# Side-chain changes in a minibinder against an SCP2 domain-containing protein

Target, an SCP2 domain-containing protein from Alphaproteobacteria: MSRLHSLLHLPPPLLQPFCNIALEAVRRAHPGMFSRMGRHEGAWFEIRPQDAPVAFYLHASGFSARLVVQPVAKAPPFPPAATMTAPLAILMALLSGSADGDALFFGRDLHITGNMEAVLALRNALDAATINLHEDLTGLLGPLSILLPGTCP

Starting binder, 67 residues: SKKLKKKLKKAIKYFKKNFPNGKEYRIAMDFFEPLIDHEDDDEDDKILLALFLLLFKQLIKKAKKKQ

In silico complex, binder last:
């Protein structure tokens, strides 16, 4: 695990903008991905990387998606339908829909509690989207002129 | 990815010149500055570069609103 893992050791208030950015990039690139979840759209999911001191809370709503990061000891912002606990590398591989998703999903490294139907709905949405976080973030960047105004002081 | 590293270098220079006292800028700069000199074959490094440039865009927008 490299600098991405190290990033998760920053204080959660500094991490929240990265969560917002990552979610925006994914939603822009994969519109309607949460709509595939049917009756489970709008559920909250708790995602706990075992190798980081934070937890993530995903509101899987096509209309109002949110990704909240908090210290592991803090109460969830909303009651999650399910909790998924694994090392960060496993969670990132599941996000991307990598080649052996069934082995990762049903393997011993991923612990799931709560509403399994909701988790399977989320997994199906992720698999169908085939998220590539690097490509999605790059697509959101746009022209460099947006980052450096034309009238720089 | 070389193109992104050039953008990162320009973004860091712009922040240092225009927002030298921002605490959140300092933390972001210190974390991402080492990526300028690194050969970019790690997927995590590509994600981090893109995250930084997008954060940079957001921070510039926020700083302009305060002025």
């Amino acid at each position: 695990m490299s600098r991405l893992h190290s990033l998760l050791h920053l204080p959660p208030p500094l991490l929240q903008p990265f969560c917002n950015i990552a979610l925006e990039a994914v939603r822009r690139a994969h519109p309607g991905m949460f709509s595939r979840m049917g009756r489970h759209e709008g559920a909250w999911f708790e995602i706990r990387p075992q190798d980081a001191p934070v937890a993530f809370y995903l509101h899987a709503s096509g209309f109002s998606a949110r990704l909240v990061v908090q210290p592991v000891a803090k109460a969830p912002p909303f009651p999650p339908a399910a909790t998924m606990t694994a090392p960060l590398a496993i969670l990132m591989a599941l996000l991307s829909g990598s080649a052996d998703g069934d082995a990762l999903f049903f393997g011993r490294d991923l612990h799931i509690t709560g509403n399994m139907e909701a988790v399977l709905a989320l997994r199906n949405a992720l698999d169908a989207a085939t998220i590539n976080l690097h490509e999605d973030l790059t697509g959101l960047l746009g022209p460099l002129s947006i980052l450096l105004p034309g009238t720089c002081p | 990815s070389k193109k992104l590293k050039k953008k990162l270098k320009k973004a860091i220079k712009y922040f240092k010149k225009n927002f030298p006292n921002g605490k959140e800028y300092r933390i972001a700069m210190d974390f991402f500055e080492p990526l300028i000199d690194h050969e970019d074959d790690d997927e995590d490094d590509k994600i981090l570069l893109a995250l930084f440039l997008l954060l940079f865009k957001q921070l510039i927008k926020k700083a302009k609103k305060k002025q």

The site was largely helical and nonpolar. Binder helix 2 lay against target Leu7, Leu14 and Phe18, while helix 3 covered target Phe18, Ile21, Leu137, Leu140 and Leu141. Target Arg3 and His134 offered polar partners.

All structures and outcomes were computed, not measured, with each predicted complex judged at its interface. Each variant was compared with its parent, the best design up to that point. Changes always refer to the binder.

## Leu51Ala

Leu51Ala scored below the starting design. Leu51, in helix 3, had packed against target Phe18 and Leu137, whereas the alanine variant could not be placed reliably. A methyl group was probably too small to fill the space between those hydrophobic side chains.

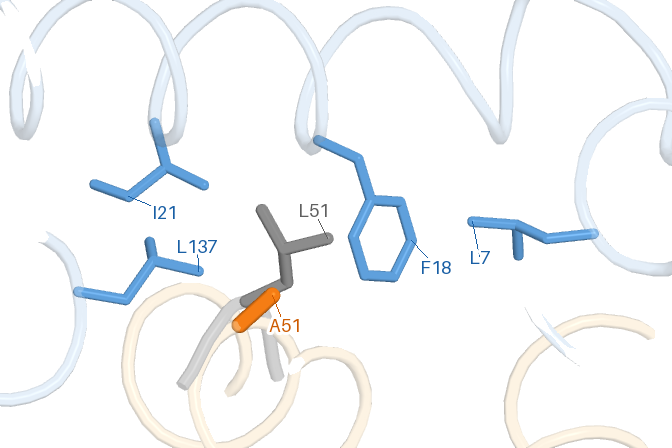
Leu51Ala near target Leu7, Phe18, Ile21 and Leu137, with the old side chain gray, the new one orange and target residues blue. In every panel, a dashed line is a polar contact in that particular model; the text goes by what most predictions agree on, which may be fewer bonds.

## Pro34Glu and Lys57Arg

With Pro34Glu and Lys57Arg, the variant ranked higher and became the parent. Position 34 in helix 2 made no persistent contact in either form. In helix 3, Lys57 had rested on target Leu147; Arg57 instead hydrogen-bonded to the backbone of target Leu140 and Leu141 and packed on Leu144. A guanidinium group can reach neighboring carbonyls together, making arginine the likelier contributor, although it was not tested alone and the binder also shifted position.

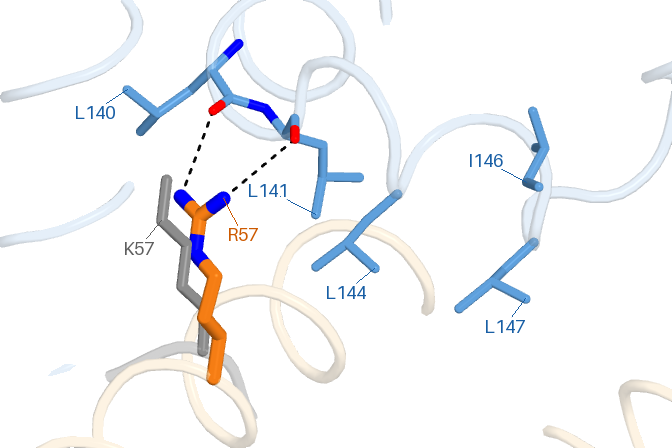
Lys57Arg with target Leu140, Leu141, Leu144 and Leu147.

## Leu4Met and Ala50Ile

The pair Leu4Met and Ala50Ile underperformed in silico. Binder residue 4, in helix 1, moved from target Leu147 to Pro149. In helix 3, Ile50 kept alanine's contact with target Leu137 but exchanged Leu148 for Leu141. Binder Glu43 gained a hydrogen bond to target His134, while binder Leu53 and Leu54 lost packing. The branched isoleucine may have disturbed its neighbors.

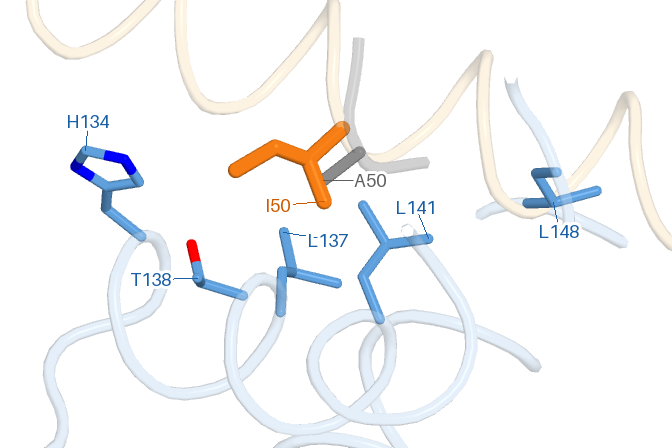
Ala50Ile beside target His134, Leu137, Leu141 and Leu148.

## Phe31Leu, Asp45Ser and Leu48Asp

Together, Phe31Leu, Asp45Ser and Leu48Asp scored far below the parent, and the binder's placement became uncertain. Phe31 had covered target Ser6 and Leu7, Asp45 had formed a salt bridge with target Arg3, and Leu48 had packed on target Arg3, Leu4 and Leu7. Removing the ion pair and putting a carboxylate among leucines could each have been costly.

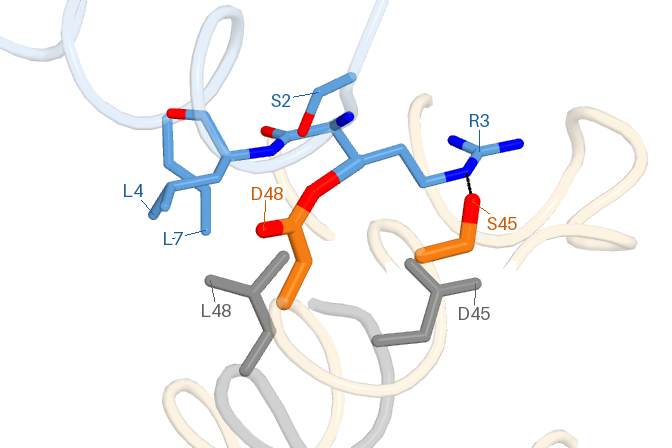
Leu48Asp and Asp45Ser near target Ser2, Arg3, Leu4 and Leu7.

## Lys46Glu, Leu54Ile and Phe56Met

The helix 3 changes Lys46Glu, Leu54Ile and Phe56Met ranked much lower, yielding no dependable binding geometry. Lys46 had lain against target His134, and Phe56 had no consistent partner. Leu54 had nestled among target Ile21, Leu137, Leu140 and Leu141, where isoleucine's earlier branch might have fitted poorly. The individual effects were not separated.

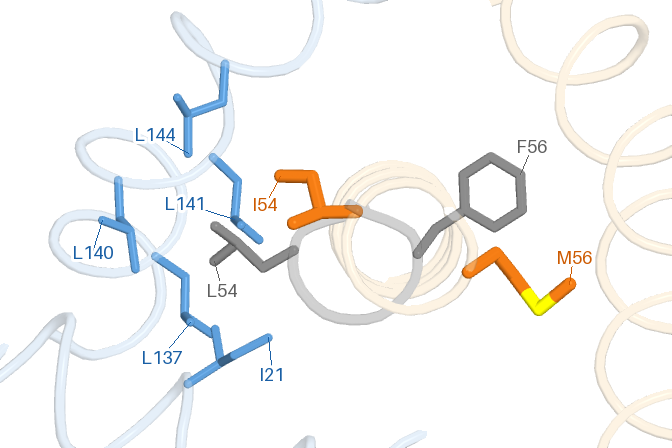
Leu54Ile and Phe56Met with target Ile21, Leu137, Leu140 and Leu141.

## Phe31Trp, Glu39Asp and Leu51Lys

Combining Phe31Trp, Glu39Asp and Leu51Lys was expected to reduce affinity sharply. The predicted arrangement was unreliable. In the parent, Phe31 met target Ser6 and Leu7, the loop residue Glu39 touched target Pro149, and Leu51 sat among target Phe18, Ile21 and Leu137. Burying a charge at position 51 was a plausible cause, though the bulkier tryptophan may also have interfered.

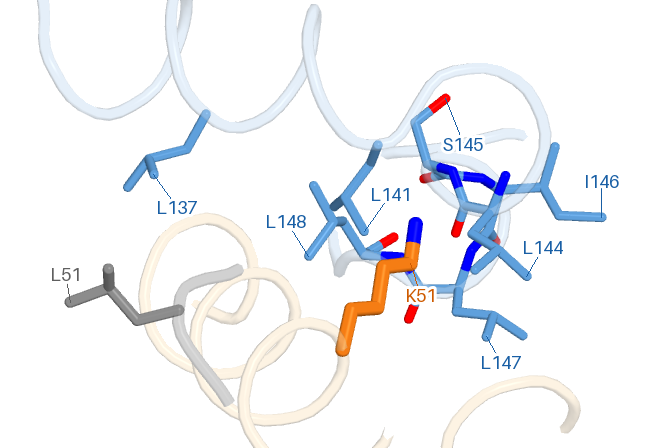
Leu51Lys, laid onto the parent's pose, with target Leu137, Leu141, Leu144 and Leu147.

## Ala28Pro, Lys46Ala and Leu51Val

The variant carrying Ala28Pro, Lys46Ala and Leu51Val underperformed heavily in silico and had no well-defined position on the target. Ala28 had only grazed target Leu14, but proline could have distorted helix 2. Alanine removed most of the side chain that had met target His134, and valine shortened the reach toward target Phe18, Ile21 and Leu137, echoing Leu51Ala.

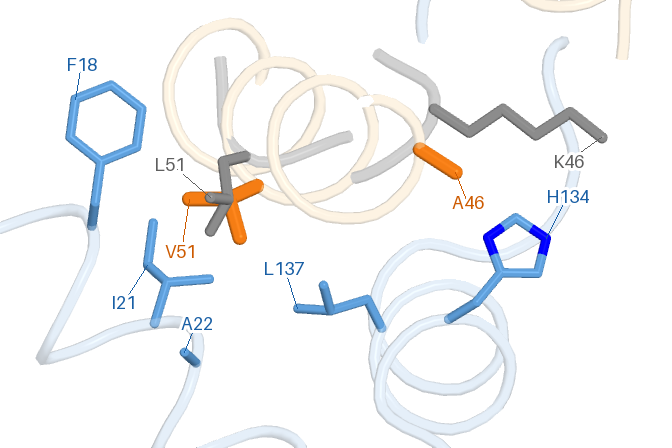
Leu51Val and Lys46Ala near target Phe18, Ile21, His134 and Leu137.

## Asp41Glu, Asp44Glu and Leu55Phe

Asp41Glu, Asp44Glu and Leu55Phe together scored about level with the parent, which was retained. Loop position 41 remained without a regular partner. Glu44 kept its packing on target Leu4 and added a hydrogen bond to Ser2, while Phe55 extended from target Phe18 to Pro17. These extra contacts brought no net gain.

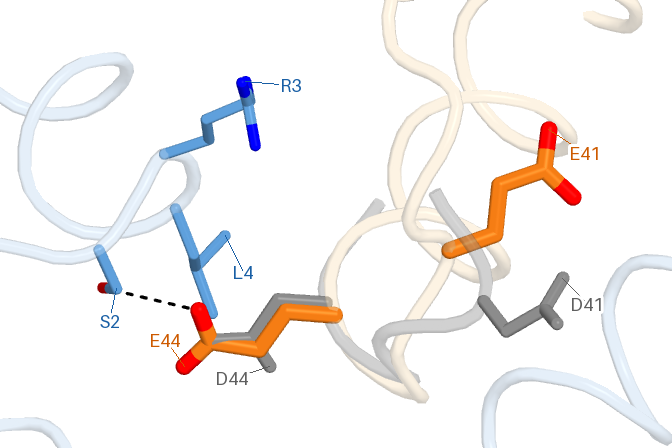
Asp44Glu and Asp41Glu with target Ser2, Arg3 and Leu4.

## Asp45Ile, Phe52Tyr and Leu53Lys

A variant with Asp45Ile, Phe52Tyr and Leu53Lys ranked far lower, and its docking was unresolved. Isoleucine could not replace Asp45's salt bridge to target Arg3. Phe52 had packed on target Leu7 and Phe18, and Leu53 on target Leu141, Leu147 and Leu148, so a hydroxyl and a charge entered nonpolar surroundings. Any of these changes could have contributed.

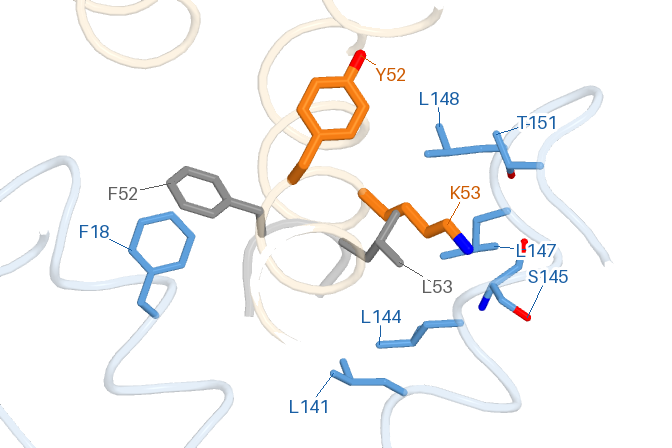
Leu53Lys and Phe52Tyr near target Phe18, Leu141, Leu147 and Leu148.

## Lys46Glu

On its own, Lys46Glu scored below the parent. Glutamate kept lysine's packing on target His134 and added a hydrogen bond to it. However, binder Asp45 lost its salt bridge to target Arg3, and binder Phe52 left target Leu7 and Phe18. Those losses apparently outweighed both the new bond and a restored contact between binder Phe32 and target Phe18.

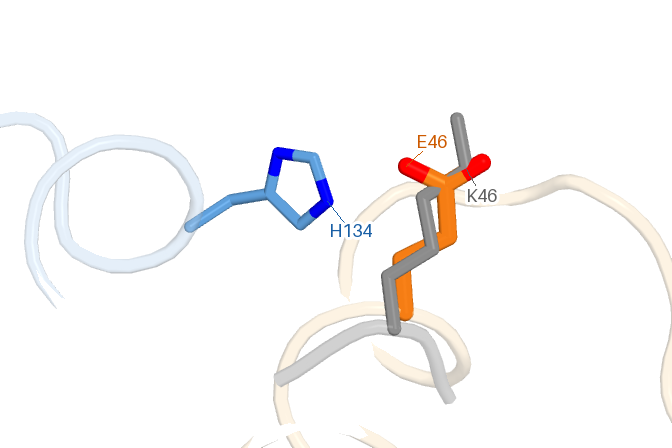
Lys46Glu beside target His134.

## Ala28Val, His38Asp and Ala50Gln

Ala28Val, His38Asp and Ala50Gln jointly outperformed the parent in silico and were carried forward. Valine turned a marginal contact with target Leu14 into packing on Leu14 and Phe18. In the loop, His38's backbone hydrogen bond to target Arg3 gave way to a salt bridge from Asp38. Where Ala50 had only packed, Gln50 hydrogen-bonded to target His134 and Thr138 while lying along Leu137 and Leu141. Each side chain appeared to suit its surroundings, but their shares of the gain were unknown.

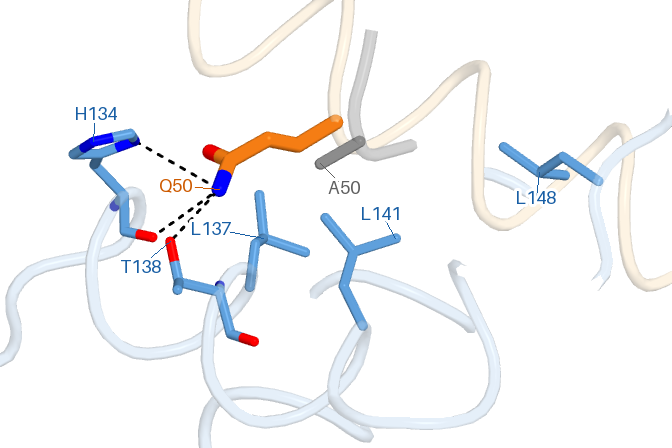
Ala50Gln with target His134, Leu137, Thr138 and Leu141.

## Phe31Tyr, Asp38Gln and Gln50Tyr

Introducing Phe31Tyr, Asp38Gln and Gln50Tyr was expected to reduce affinity substantially. Tyr31 added hydrogen bonds to target Ser6 and the backbone of Arg3 and Leu7. Gln38, however, offered target Arg3 only a neutral hydrogen bond in place of the salt bridge, and Tyr50 kept its packing but lost the bonds to target His134 and Thr138. The forfeited polar interactions probably mattered more, though burying the Tyr31 hydroxyl may itself have carried a cost.

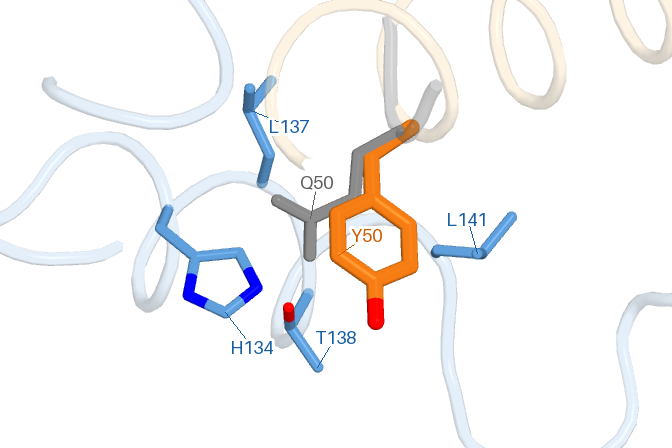
Gln50Tyr near target His134, Leu137, Thr138 and Leu141.

## Leu55Phe

Leu55Phe alone ranked higher and gave the next parent. Both residues packed from helix 3 onto target Pro17 and Phe18, so the list of partners did not explain the gain. The broader aromatic face may have covered those rings more fully. The earlier neutral result with Phe55 had involved a different parent and accompanying changes.

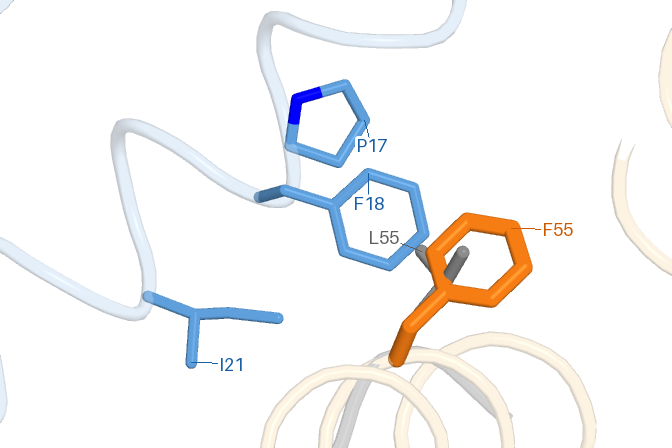
Leu55Phe with target Pro17, Phe18 and Ile21.

## Lys7Ala, Ile27Pro and Lys46Asp

The set Lys7Ala, Ile27Pro and Lys46Asp scored above the parent and was kept. Position 7 in helix 1 remained peripheral, and Pro27 preserved isoleucine's contact with target Leu14. Binder Tyr25 replaced Glu24 against that leucine. Asp46 only brushed target His134, where lysine had packed, and binder Gln50 lost its bond to the histidine side chain. These contacts offered no clear reason for the improvement.

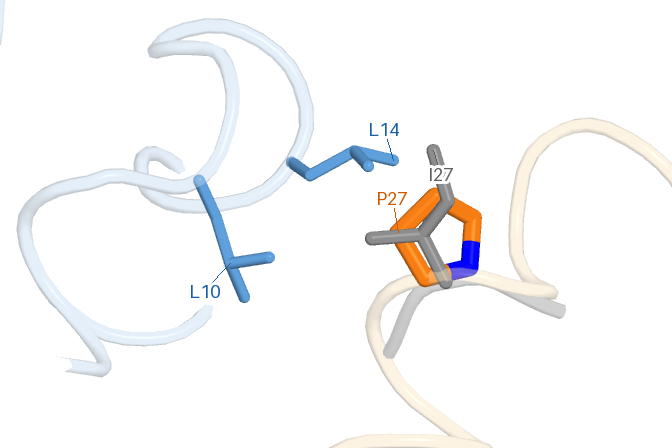
Ile27Pro beside target Leu10 and Leu14.

## Asp45Leu

Asp45Leu underperformed by a wide margin in silico, leaving the complex without a trustworthy geometry. Asp45, early in helix 3, had paired with target Arg3. Leucine could not form that salt bridge, suggesting that this parent needed a carboxylate on that part of the helix to secure the arginine.

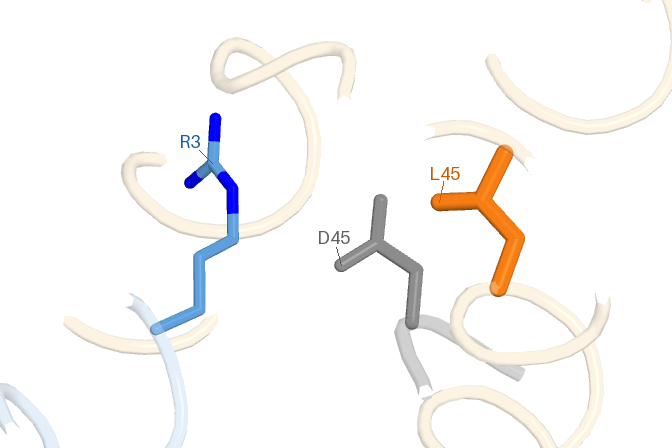
Asp45Leu, laid onto the parent's pose, with target Arg3.

## Tyr25Met

Tyr25Met ranked lower than the parent. Tyr25 in helix 2 had packed on target Leu14, which methionine scarcely reached. The flexible, narrower side chain probably covered the leucine less well than the ring had.

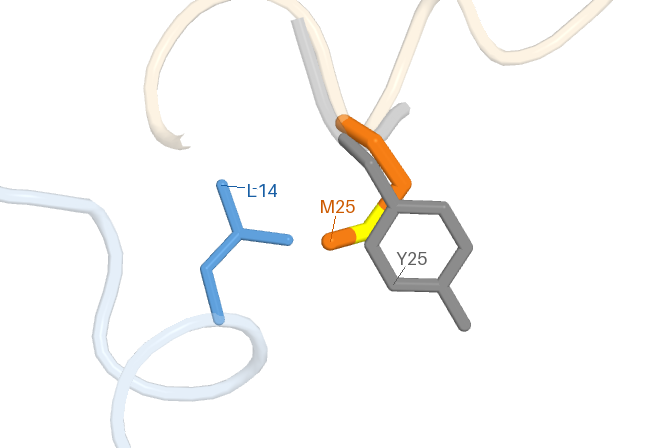
Tyr25Met near target Leu14.

## Asp44Glu and Asp45Leu

Paired, Asp44Glu and Asp45Leu were expected to enhance affinity, and both were adopted. Asp44 had hydrogen-bonded to the backbone of target Met1. The longer Glu44 formed a salt bridge with target Arg3 and bonded to the backbone of Arg3 and Leu4. Leu45 now packed against the arginine, which also gained a salt bridge from binder Asp42. Since Asp45Leu alone had scored far below the same parent, Glu44 made the difference, probably by taking over the charge pairing.

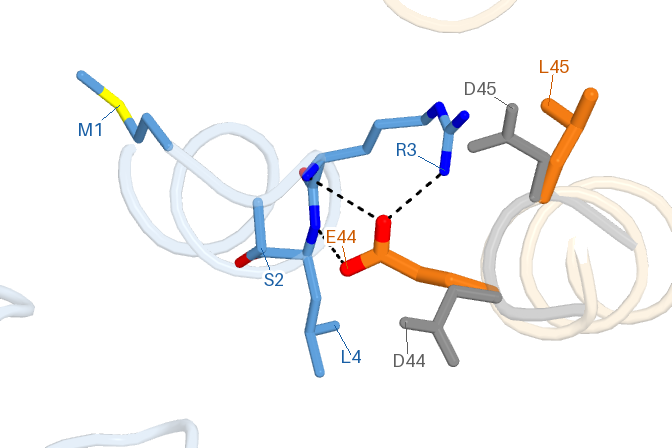
Asp44Glu and Asp45Leu with target Met1, Ser2, Arg3 and Leu4.

## The resulting design

That variant was the best overall. It ranked far above the starting design and had a confidently predicted interface.

Final sequence: SKKLKKALKKAIKYFKKNFPNGKEYRPVMDFFEELIDDEDDDEELDILLQLFLLFFRQLIKKAKKKQ

It carried Lys7Ala, Ile27Pro, Ala28Val, Pro34Glu, His38Asp, Asp44Glu, Asp45Leu, Lys46Asp, Ala50Gln, Leu55Phe and Lys57Arg.

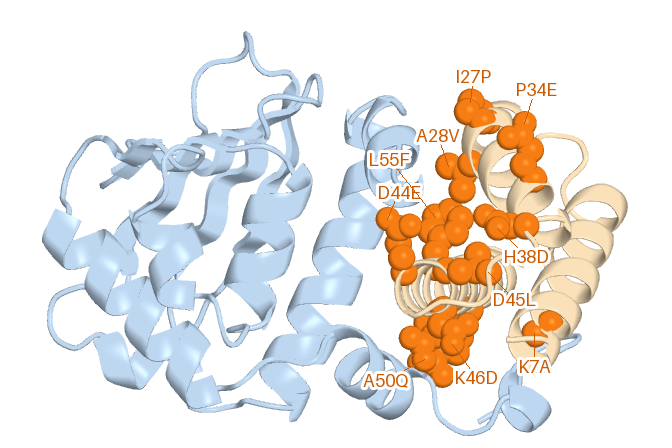
The final complex, with the target pale blue, the binder pale orange and side chains that differ from the start shown as orange spheres.

## What the predictions favored

The predictions favored a well-filled hydrophobic center. Binder Leu51 and Leu54 covered the patch around target Phe18, Ile21, Leu137 and Leu141, with Ile47 and Leu53 alongside. Val28, Phe31 and Phe32 extended the binder's packing toward target Leu7 and Leu14. Aromatic rings were preferred over the alternatives tested at binder position 25, against target Leu14, and position 55, against target Pro17 and Phe18.

At the margins, the higher-ranking designs supplied specific polar partners. Target Arg3 was met by binder carboxylates at positions 38, 42 and 44, and leucine at 45 was favored only alongside Glu44. Binder Gln50 reached target Thr138, and Arg57 bonded to the backbone of target Leu140 and Leu141, although neither change was tested alone.

The predictions argued against shrinking binder Leu51 or removing the carboxylate at 45 without a replacement. Charges at binder positions 48, 51 and 53 also appeared only in much lower-ranking variants, though always with other changes. An added hydrogen bond was no assurance of a better rank when existing packing or a salt bridge was lost with it.